The target is bacterial tRNA pseudouridine synthase B.

Target sequence: MSSENPIHDCSHSTALPSQTNAGGSSSACNPKFGFLNIYKPKGMTSHDVVARLRKLTGIKQIGHTGTLDPFAEGVLPVCIGKATRLIEYLADDKEYIATIQFGSNTTTYDIEGEISATFDKNVNSQEVIEALKSFEGEISQLPPLYSAIKVKGKKLYEYARKGEKIEIHPRQVTIHKIELKDFDEEHQTARILISCSKGTYIRSIAFDLGKILNCGGHLIKLIRTKAGRFSIDKSVQLEGINVEEHIINPLEILELPAIEITQSEHERILHGQFLQNKTSKCVDFLILIYNNSISAIGTADGDKILVKKVFDTL

Starting binder sequence: MSLELLTQEEQEALDFAVQMEFQEEMDEADEEGNTEEYWRLYKEWKEVVGALAREYAALKAKAGL

A model of the two together, with the target as the first chain:
Amino acid sequence: MSSENPIHDCSHSTALPSQTNAGGSSSACNPKFGFLNIYKPKGMTSHDVVARLRKLTGIKQIGHTGTLDPFAEGVLPVCIGKATRLIEYLADDKEYIATIQFGSNTTTYDIEGEISATFDKNVNSQEVIEALKSFEGEISQLPPLYSAIKVKGKKLYEYARKGEKIEIHPRQVTIHKIELKDFDEEHQTARILISCSKGTYIRSIAFDLGKILNCGGHLIKLIRTKAGRFSIDKSVQLEGINVEEHIINPLEILELPAIEITQSEHERILHGQFLQNKTSKCVDFLILIYNNSISAIGTADGDKILVKKVFDTL
Amino acid sequence: MSLELLTQEEQEALDFAVQMEFQEEMDEADEEGNTEEYWRLYKEWKEVVGALAREYAALKAKAGL
Repeated sequence: MSSENPIHDCSHSTALPSQTNAGGSSSACNPKFGFLNIYKPKGMTSHDVVARLRKLTGIKQIGHTGTLDPFAEGVLPVCIGKATRLIEYLADDKEYIATIQFGSNTTTYDIEGEISATFDKNVNSQEVIEALKSFEGEISQLPPLYSAIKVKGKKLYEYARKGEKIEIHPRQVTIHKIELKDFDEEHQTARILISCSKGTYIRSIAFDLGKILNCGGHLIKLIRTKAGRFSIDKSVQLEGINVEEHIINPLEILELPAIEITQSEHERILHGQFLQNKTSKCVDFLILIYNNSISAIGTADGDKILVKKVFDTL
Repeated sequence: MSLELLTQEEQEALDFAVQMEFQEEMDEADEEGNTEEYWRLYKEWKEVVGALAREYAALKAKAGL
């Protein structure tokens, strides 16, 4: 009974005789427009998931919202149809469970690389918990010796990569939460929950943790448990998927303010015209809803709503 | 040309920069749906980081360390 929202209650009180055609009127879901919360298995690229869904659906306009490489598994949000144009409006923070092996570094910062250093020191869970505190908050994933590697390291890099130039850019990321979830003292492994901003390079956290602890460290498993509002507990396996049963209406995911528009206003939008701003508010991005579907994204500024993107999904 | 031995911290900074460069290139290839380029970059990445580790070790050995 938590659905006491008056906007959501579209029930009718009168049942008609049984022999109406189609028991199901189209609800808010268009199987050619929306999102899928896919569990990407280890070993596939993110594009492999997209490609398989293109084959299954016959829809060419399918994309994903942020690469999860073959080493990793877990949540991969997929956009179907014109929902690809909604990616920029999605929340994009991430959550991971990372398994870190202490005792050695590798050339790739993960188990797939060559061992580059080994250490004799063992650590305990309290030492790991204490070290994790240094990652909380805003951090820069920028090499501290930037100018030195531009001079000394450039020739070595160019030798190894057949003359390619290296460009180094600061990466400011936010670690919202980082917690030890499990520690195996015998095998010297830690399972760590990491909630972070987009673009956080988890392999480097494994390396840096090993450095702080003076024991070395590299990533041996990575599971993305959350991407924005998409969570692993709601994710769907790619094998045997029924897309129509699992497609998510963008209105359920987008966190933008929304208003309902009339048929007349919808017609104006389809012809590229602005609307009168009856909200009395300035809103950078506003969802315009018609017939329980996203009609457009607009900007409310002053007395007008200017249309940014139009979705004629009907 | 003469390749210089890096300090441990300088090698770590270079390794991080290499990881980030390849990650960006592979992410771009994946987003563009260029799977062949993705796996080419993946193989190149492993070759480059391995070569860097071996060159550093060789330079260290030549310096008597």

Structures and outcomes alike are computed rather than measured, with each effect inferred by comparing predicted interfaces.

The first variant, E10W+F16I, leaves the binder's predicted affinity about where it starts. In helix 1, E10 has no steady target contact, while W10 reaches target L145 and I166. The smaller I16 keeps target L142 but trades Q141 and S204 for Y109. Gains and losses may cancel, and neither edit is kept.

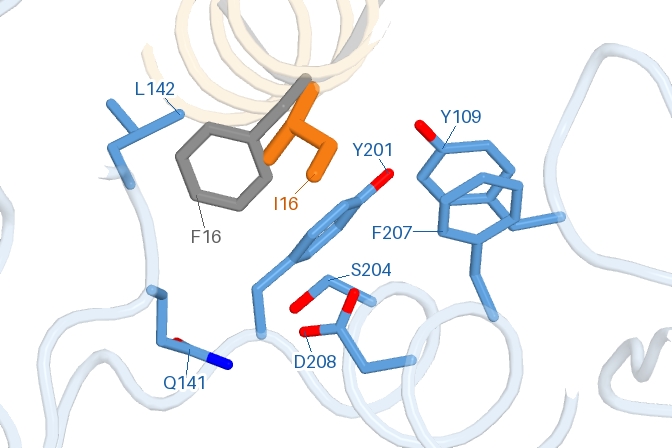
F16I, with the old side chain gray, the new one orange and target residues blue, including Y109, Q141, L142 and S204. In every panel, a dashed line is a polar contact in that particular model; the description keeps to bonds found in a majority of the models.

T35Y, in helix 2, is expected to hurt and is dropped. Threonine only grazes target H47 and D48, and tyrosine does little more with H47 and H64. Meanwhile binder D30 loses its hydrogen bond to the backbone of target S46, and binder D27 leaves target T67, so the ring may disturb its neighbours' fit.

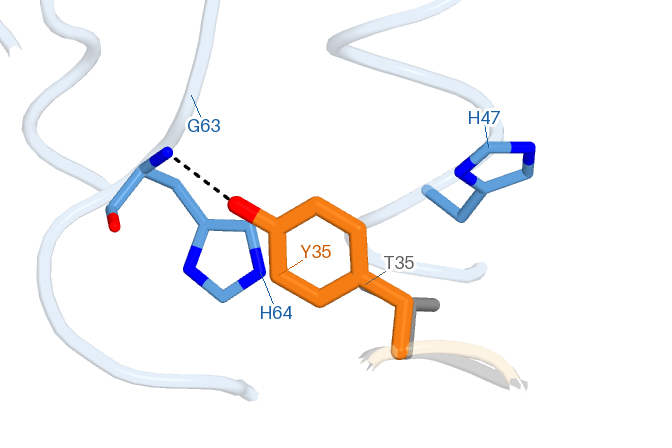
T35Y near target H47, G63 and H64, with the old binder overlaid on the new pose.

With D15N in helix 1, predicted affinity is higher, making this the best design so far. Both side chains only brush target Y109, so their direct contacts do not explain the gain. One possibility is that a neutral amide is easier to shield from water than an unpaired charge.

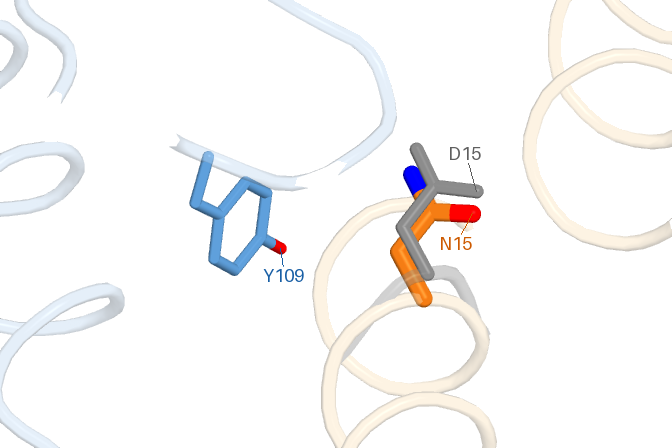
D15N beside target Y109.

Q19N, one turn along, is expected to help and is carried forward with D15N. The shorter amide keeps the hydrogen bond to the backbone of target T107 and still rests against Y109 and Y201, though it gives up contact with T108 and a hydrogen bond to Y201. Binder N15 now hydrogen bonds to target Y109 and the T107 backbone, and the backbone of binder F16 also bonds to Y109. Shortening the side chain may let this stretch of helix settle closer.

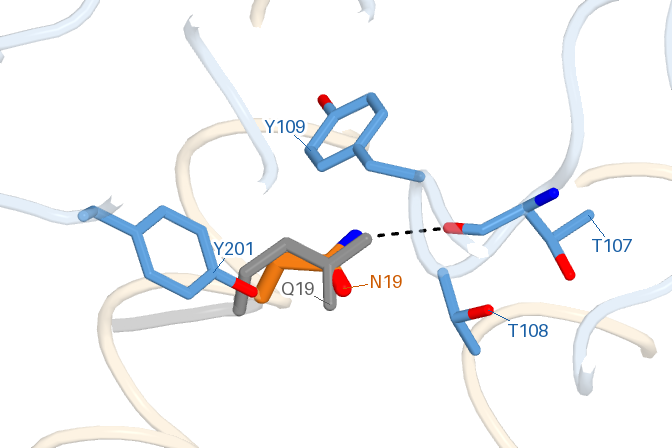
Q19N among target T107, T108, Y109 and Y201.

L3N+E12D gives higher predicted affinity, and both edits join the best design so far. In the binder's opening loop, N3 gives up leucine's contacts with target K155, L156 and Y159. In helix 1, D12 stays against target F207 but loses the salt bridge to K211. Binder A13 gains contact with target P143, yet these changes offer no clear explanation, and neither edit can be credited alone.

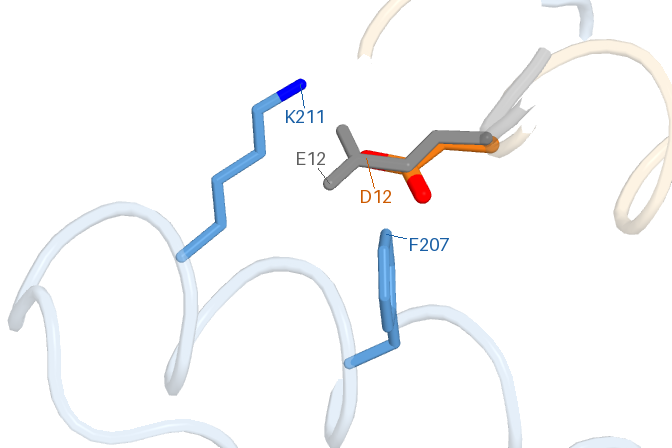
E12D beside target F207 and K211.

E31F makes little difference to predicted affinity and is not kept. The helix 1 glutamate has no steady partner, and phenylalanine only skims target H64. The binder shifts, bringing its L14 and V18 against target A160 and L156 while its L6 and E10 leave target K152, apparently an even exchange.

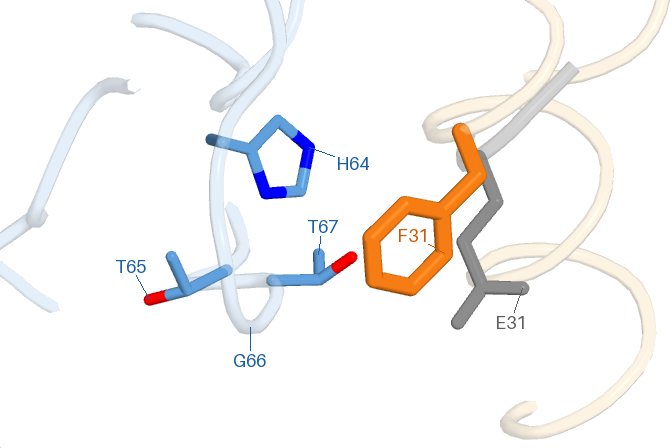
E31F near target H64, T65, G66 and T67.

Predicted affinity is essentially unchanged by S2N, so serine stays. Neither residue at this loop position holds a target contact. A salt bridge appears between binder E24 and target R171, without evident benefit.

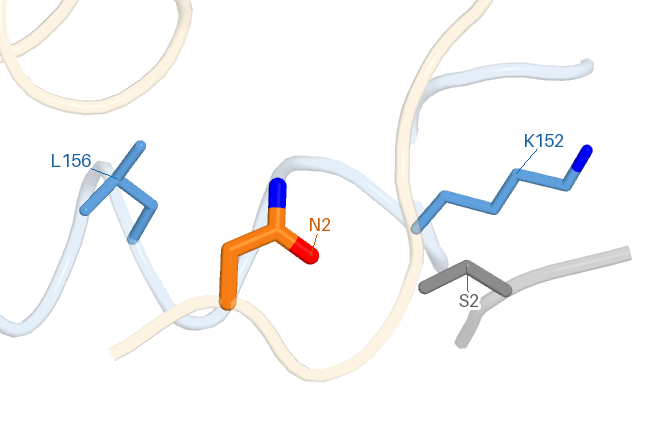
S2N with target K152 and L156, the old binder overlaid on the new pose.

N3L+V48T is expected neither to help nor to hurt, and is set aside. Leucine at binder position 3 regains target K155 and L156, while T48 in helix 2 keeps target R161 but loses A160. That leucine returns at no apparent cost hints that E12D matters more in the earlier pair, although V48T clouds the comparison.

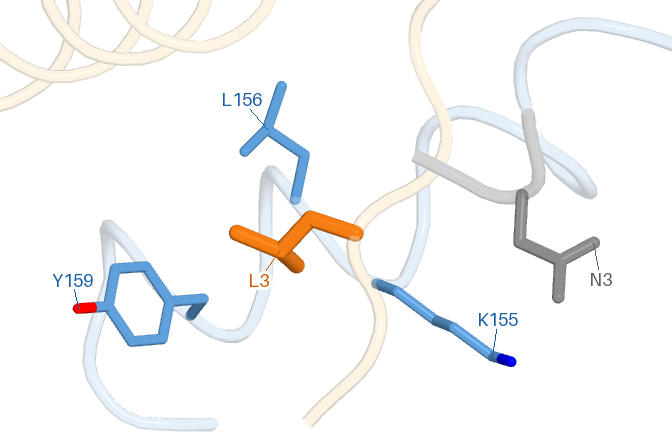
N3L near target K155, L156 and Y159, with the old binder overlaid on the new pose.

For F16I+D30Y, predicted affinity is far lower, and both helix 1 edits are discarded. I16 keeps target Y109 but exchanges Q141, P143 and S204 for L142 and F207. Y30 spreads onto target T45 and T67, and its hydrogen bond moves from the backbone of H47 to that of S46. The binder also shifts, pulling its L6 and E10 off target K152. This variant alone cannot show which edit is responsible.

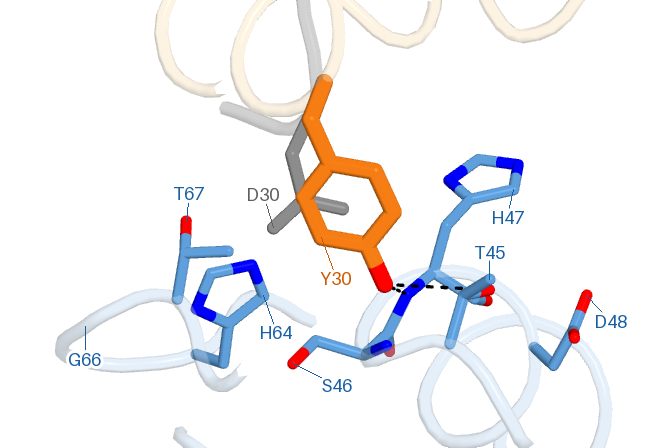
D30Y among target T45, S46, H47 and T67.

L52M, in helix 2, leaves predicted affinity about level. Leucine lies against target L156 and A160, whereas methionine meets Y157. Either hydrophobic side chain seems to serve on this target helix, and leucine is retained.

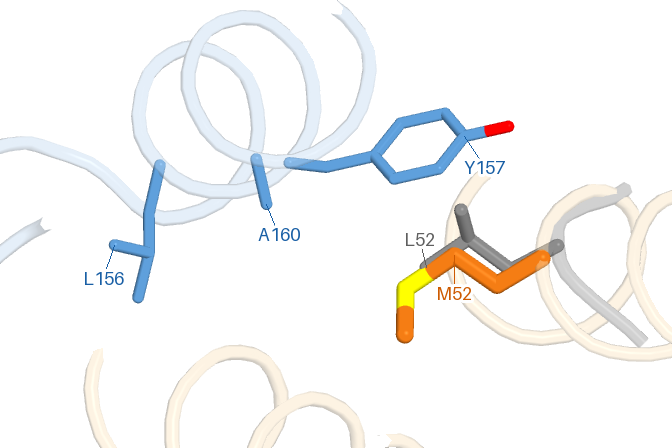
L52M beside target L156, Y157 and A160.

On its own, D30Y is expected to hurt badly, so aspartate remains. D30 sits against target S46 and H47 and hydrogen bonds to the H47 backbone. Tyrosine bonds to both residues and reaches target T45, H64 and T67, so a shortage of contacts is not the explanation. Target S46 and H47 lie at the start of a helix, where exposed backbone NH groups often favour a small, negatively charged partner. Losing that match may be the cost, and this edit could account for the drop with F16I+D30Y.

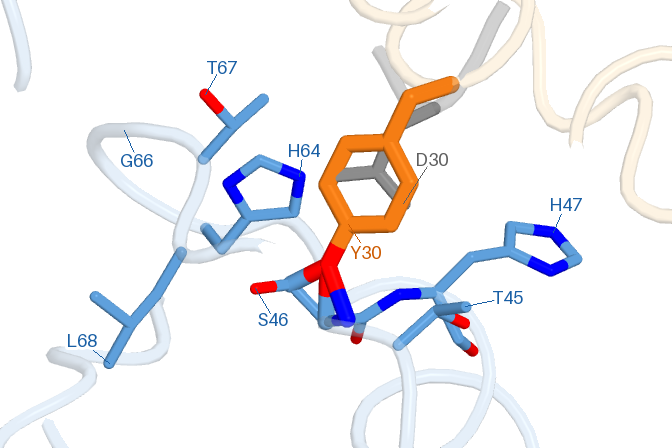
D30Y with target T45, S46, H47, H64 and T67.

Predicted affinity is much lower with V49Y+G50L, which is not carried forward. In helix 2 of the best design so far, V49 rests on target T107, and G50 lightly touches T107 and E114. The variant cannot be placed reliably on the target, so its contacts are unknown. The added bulk plausibly crowds this close approach, but either edit or both could be responsible.

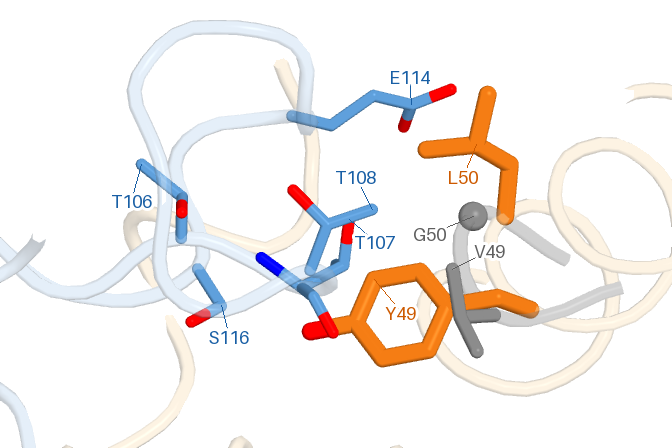
V49Y+G50L near target T107, T108, E114 and S116, with the variant overlaid on the earlier design's pose.

E4P+E31F has no clear effect on predicted affinity, and neither edit is adopted. Where the glutamates have no steady partners, P4 in the loop grazes target G163, and F31 lies against target H64 and G66. As with E31F alone, the binder shifts, gaining contacts at target L156 and A160 and losing others at K152, which may offset the new packing.

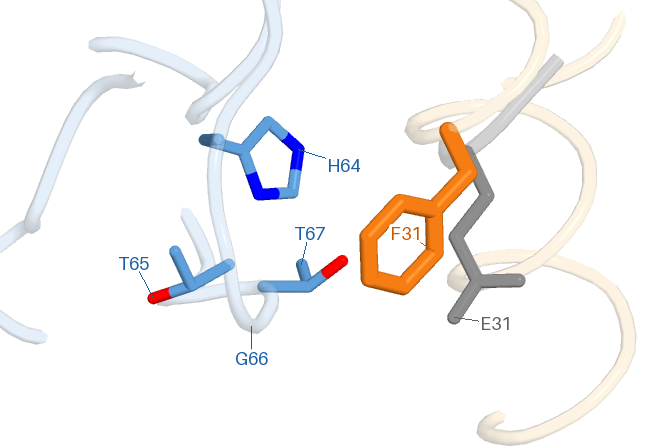
E31F beside target H64, T65, G66 and T67.

V48T alone is expected to be neutral and is not kept. The similarly sized threonine meets target Y157 in place of valine's A160 and R161, so this binder position seems to tolerate a hydroxyl. The result also suggests that N3L is close to neutral in N3L+V48T.

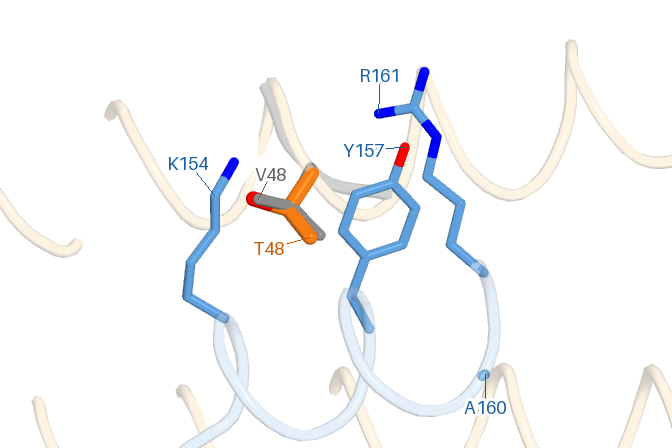
V48T among target K154, Y157, A160 and R161.

A53V, in helix 2, lowers predicted affinity, and alanine stays. Valine presses against target T107 and S116, which alanine only just reaches, but binder N15 loses its hydrogen bonds to target Y109 and the T107 backbone. The branched side chain may wedge this region apart, at a cost that a new salt bridge from binder E24 to target R171 does not repay.

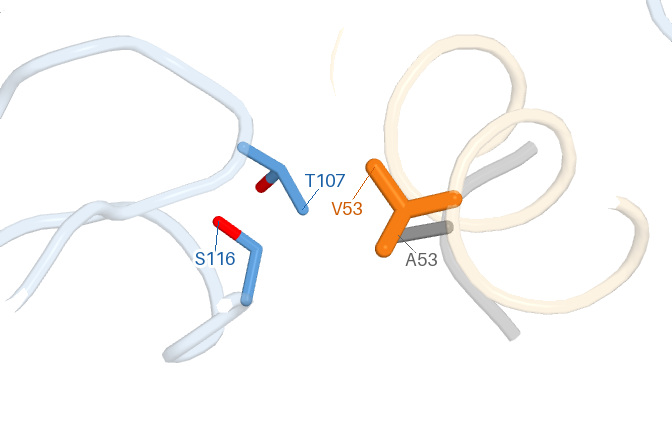
A53V beside target T107 and S116.

With E24K, predicted affinity holds roughly steady, and the edit is left out. The helix 1 glutamate has only glancing contact with target E167, H169 and R171, and lysine finds no steady partner. Charge seems to matter little at this peripheral position.

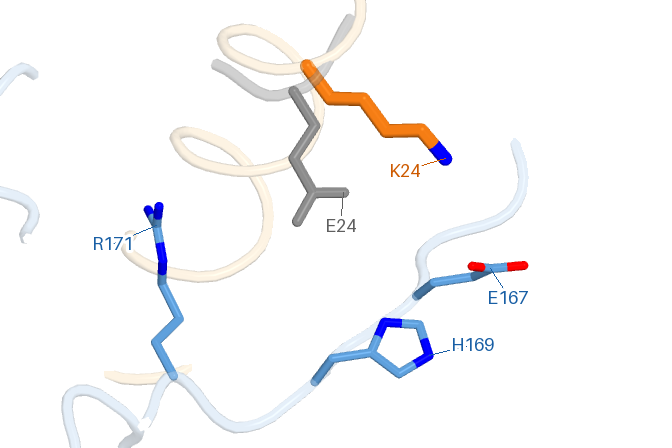
E24K near target E167, H169 and R171.

The best design overall carries L3N+E12D+D15N+Q19N. Its predicted affinity is far higher than that of the starting binder, and its interface is modelled with confidence.

Final binder sequence: MSNELLTQEEQDALNFAVNMEFQEEMDEADEEGNTEEYWRLYKEWKEVVGALAREYAALKAKAGL

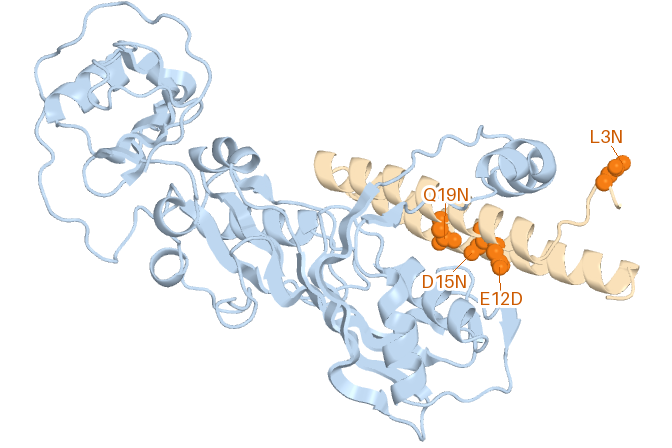
The final complex, with the target pale blue, the binder pale orange and the side chains changed by L3N+E12D+D15N+Q19N as orange spheres.

The predictions favour short, neutral amides at binder positions 15 and 19, where asparagines engage the backbone of target T107 and the side chain of Y109. They also favour aspartate over tyrosine at binder position 30, facing target S46 and H47. Aspartate at binder position 12, against target F207, probably helps too, although that edit is never tested alone.

Hydrophobic side chains carry much of the remaining modelled interface. Binder F16 sits among target Y109, Q141 and P143, binder L14, V18, V48 and L52 cover the target helix around L156 to R161, and binder Y38 and W39 meet target T45 and P70. Salt bridges join binder E10, E25 and R54 to target K152, R161 and E114, respectively. Most of these roles rest on contacts rather than on isolated edits.

Binder positions 2, 24, 31, 48 and 52 tolerate the single edits tried, without predicted gain. The predictions argue against tyrosine at 30 or 35, against enlarging 49 and 50 together, and against valine at 53. Near target T107 they favour keeping the binder's compact V49, G50 and A53 and preserving the hydrogen bonds of helix 1 over adding bulk for extra contact.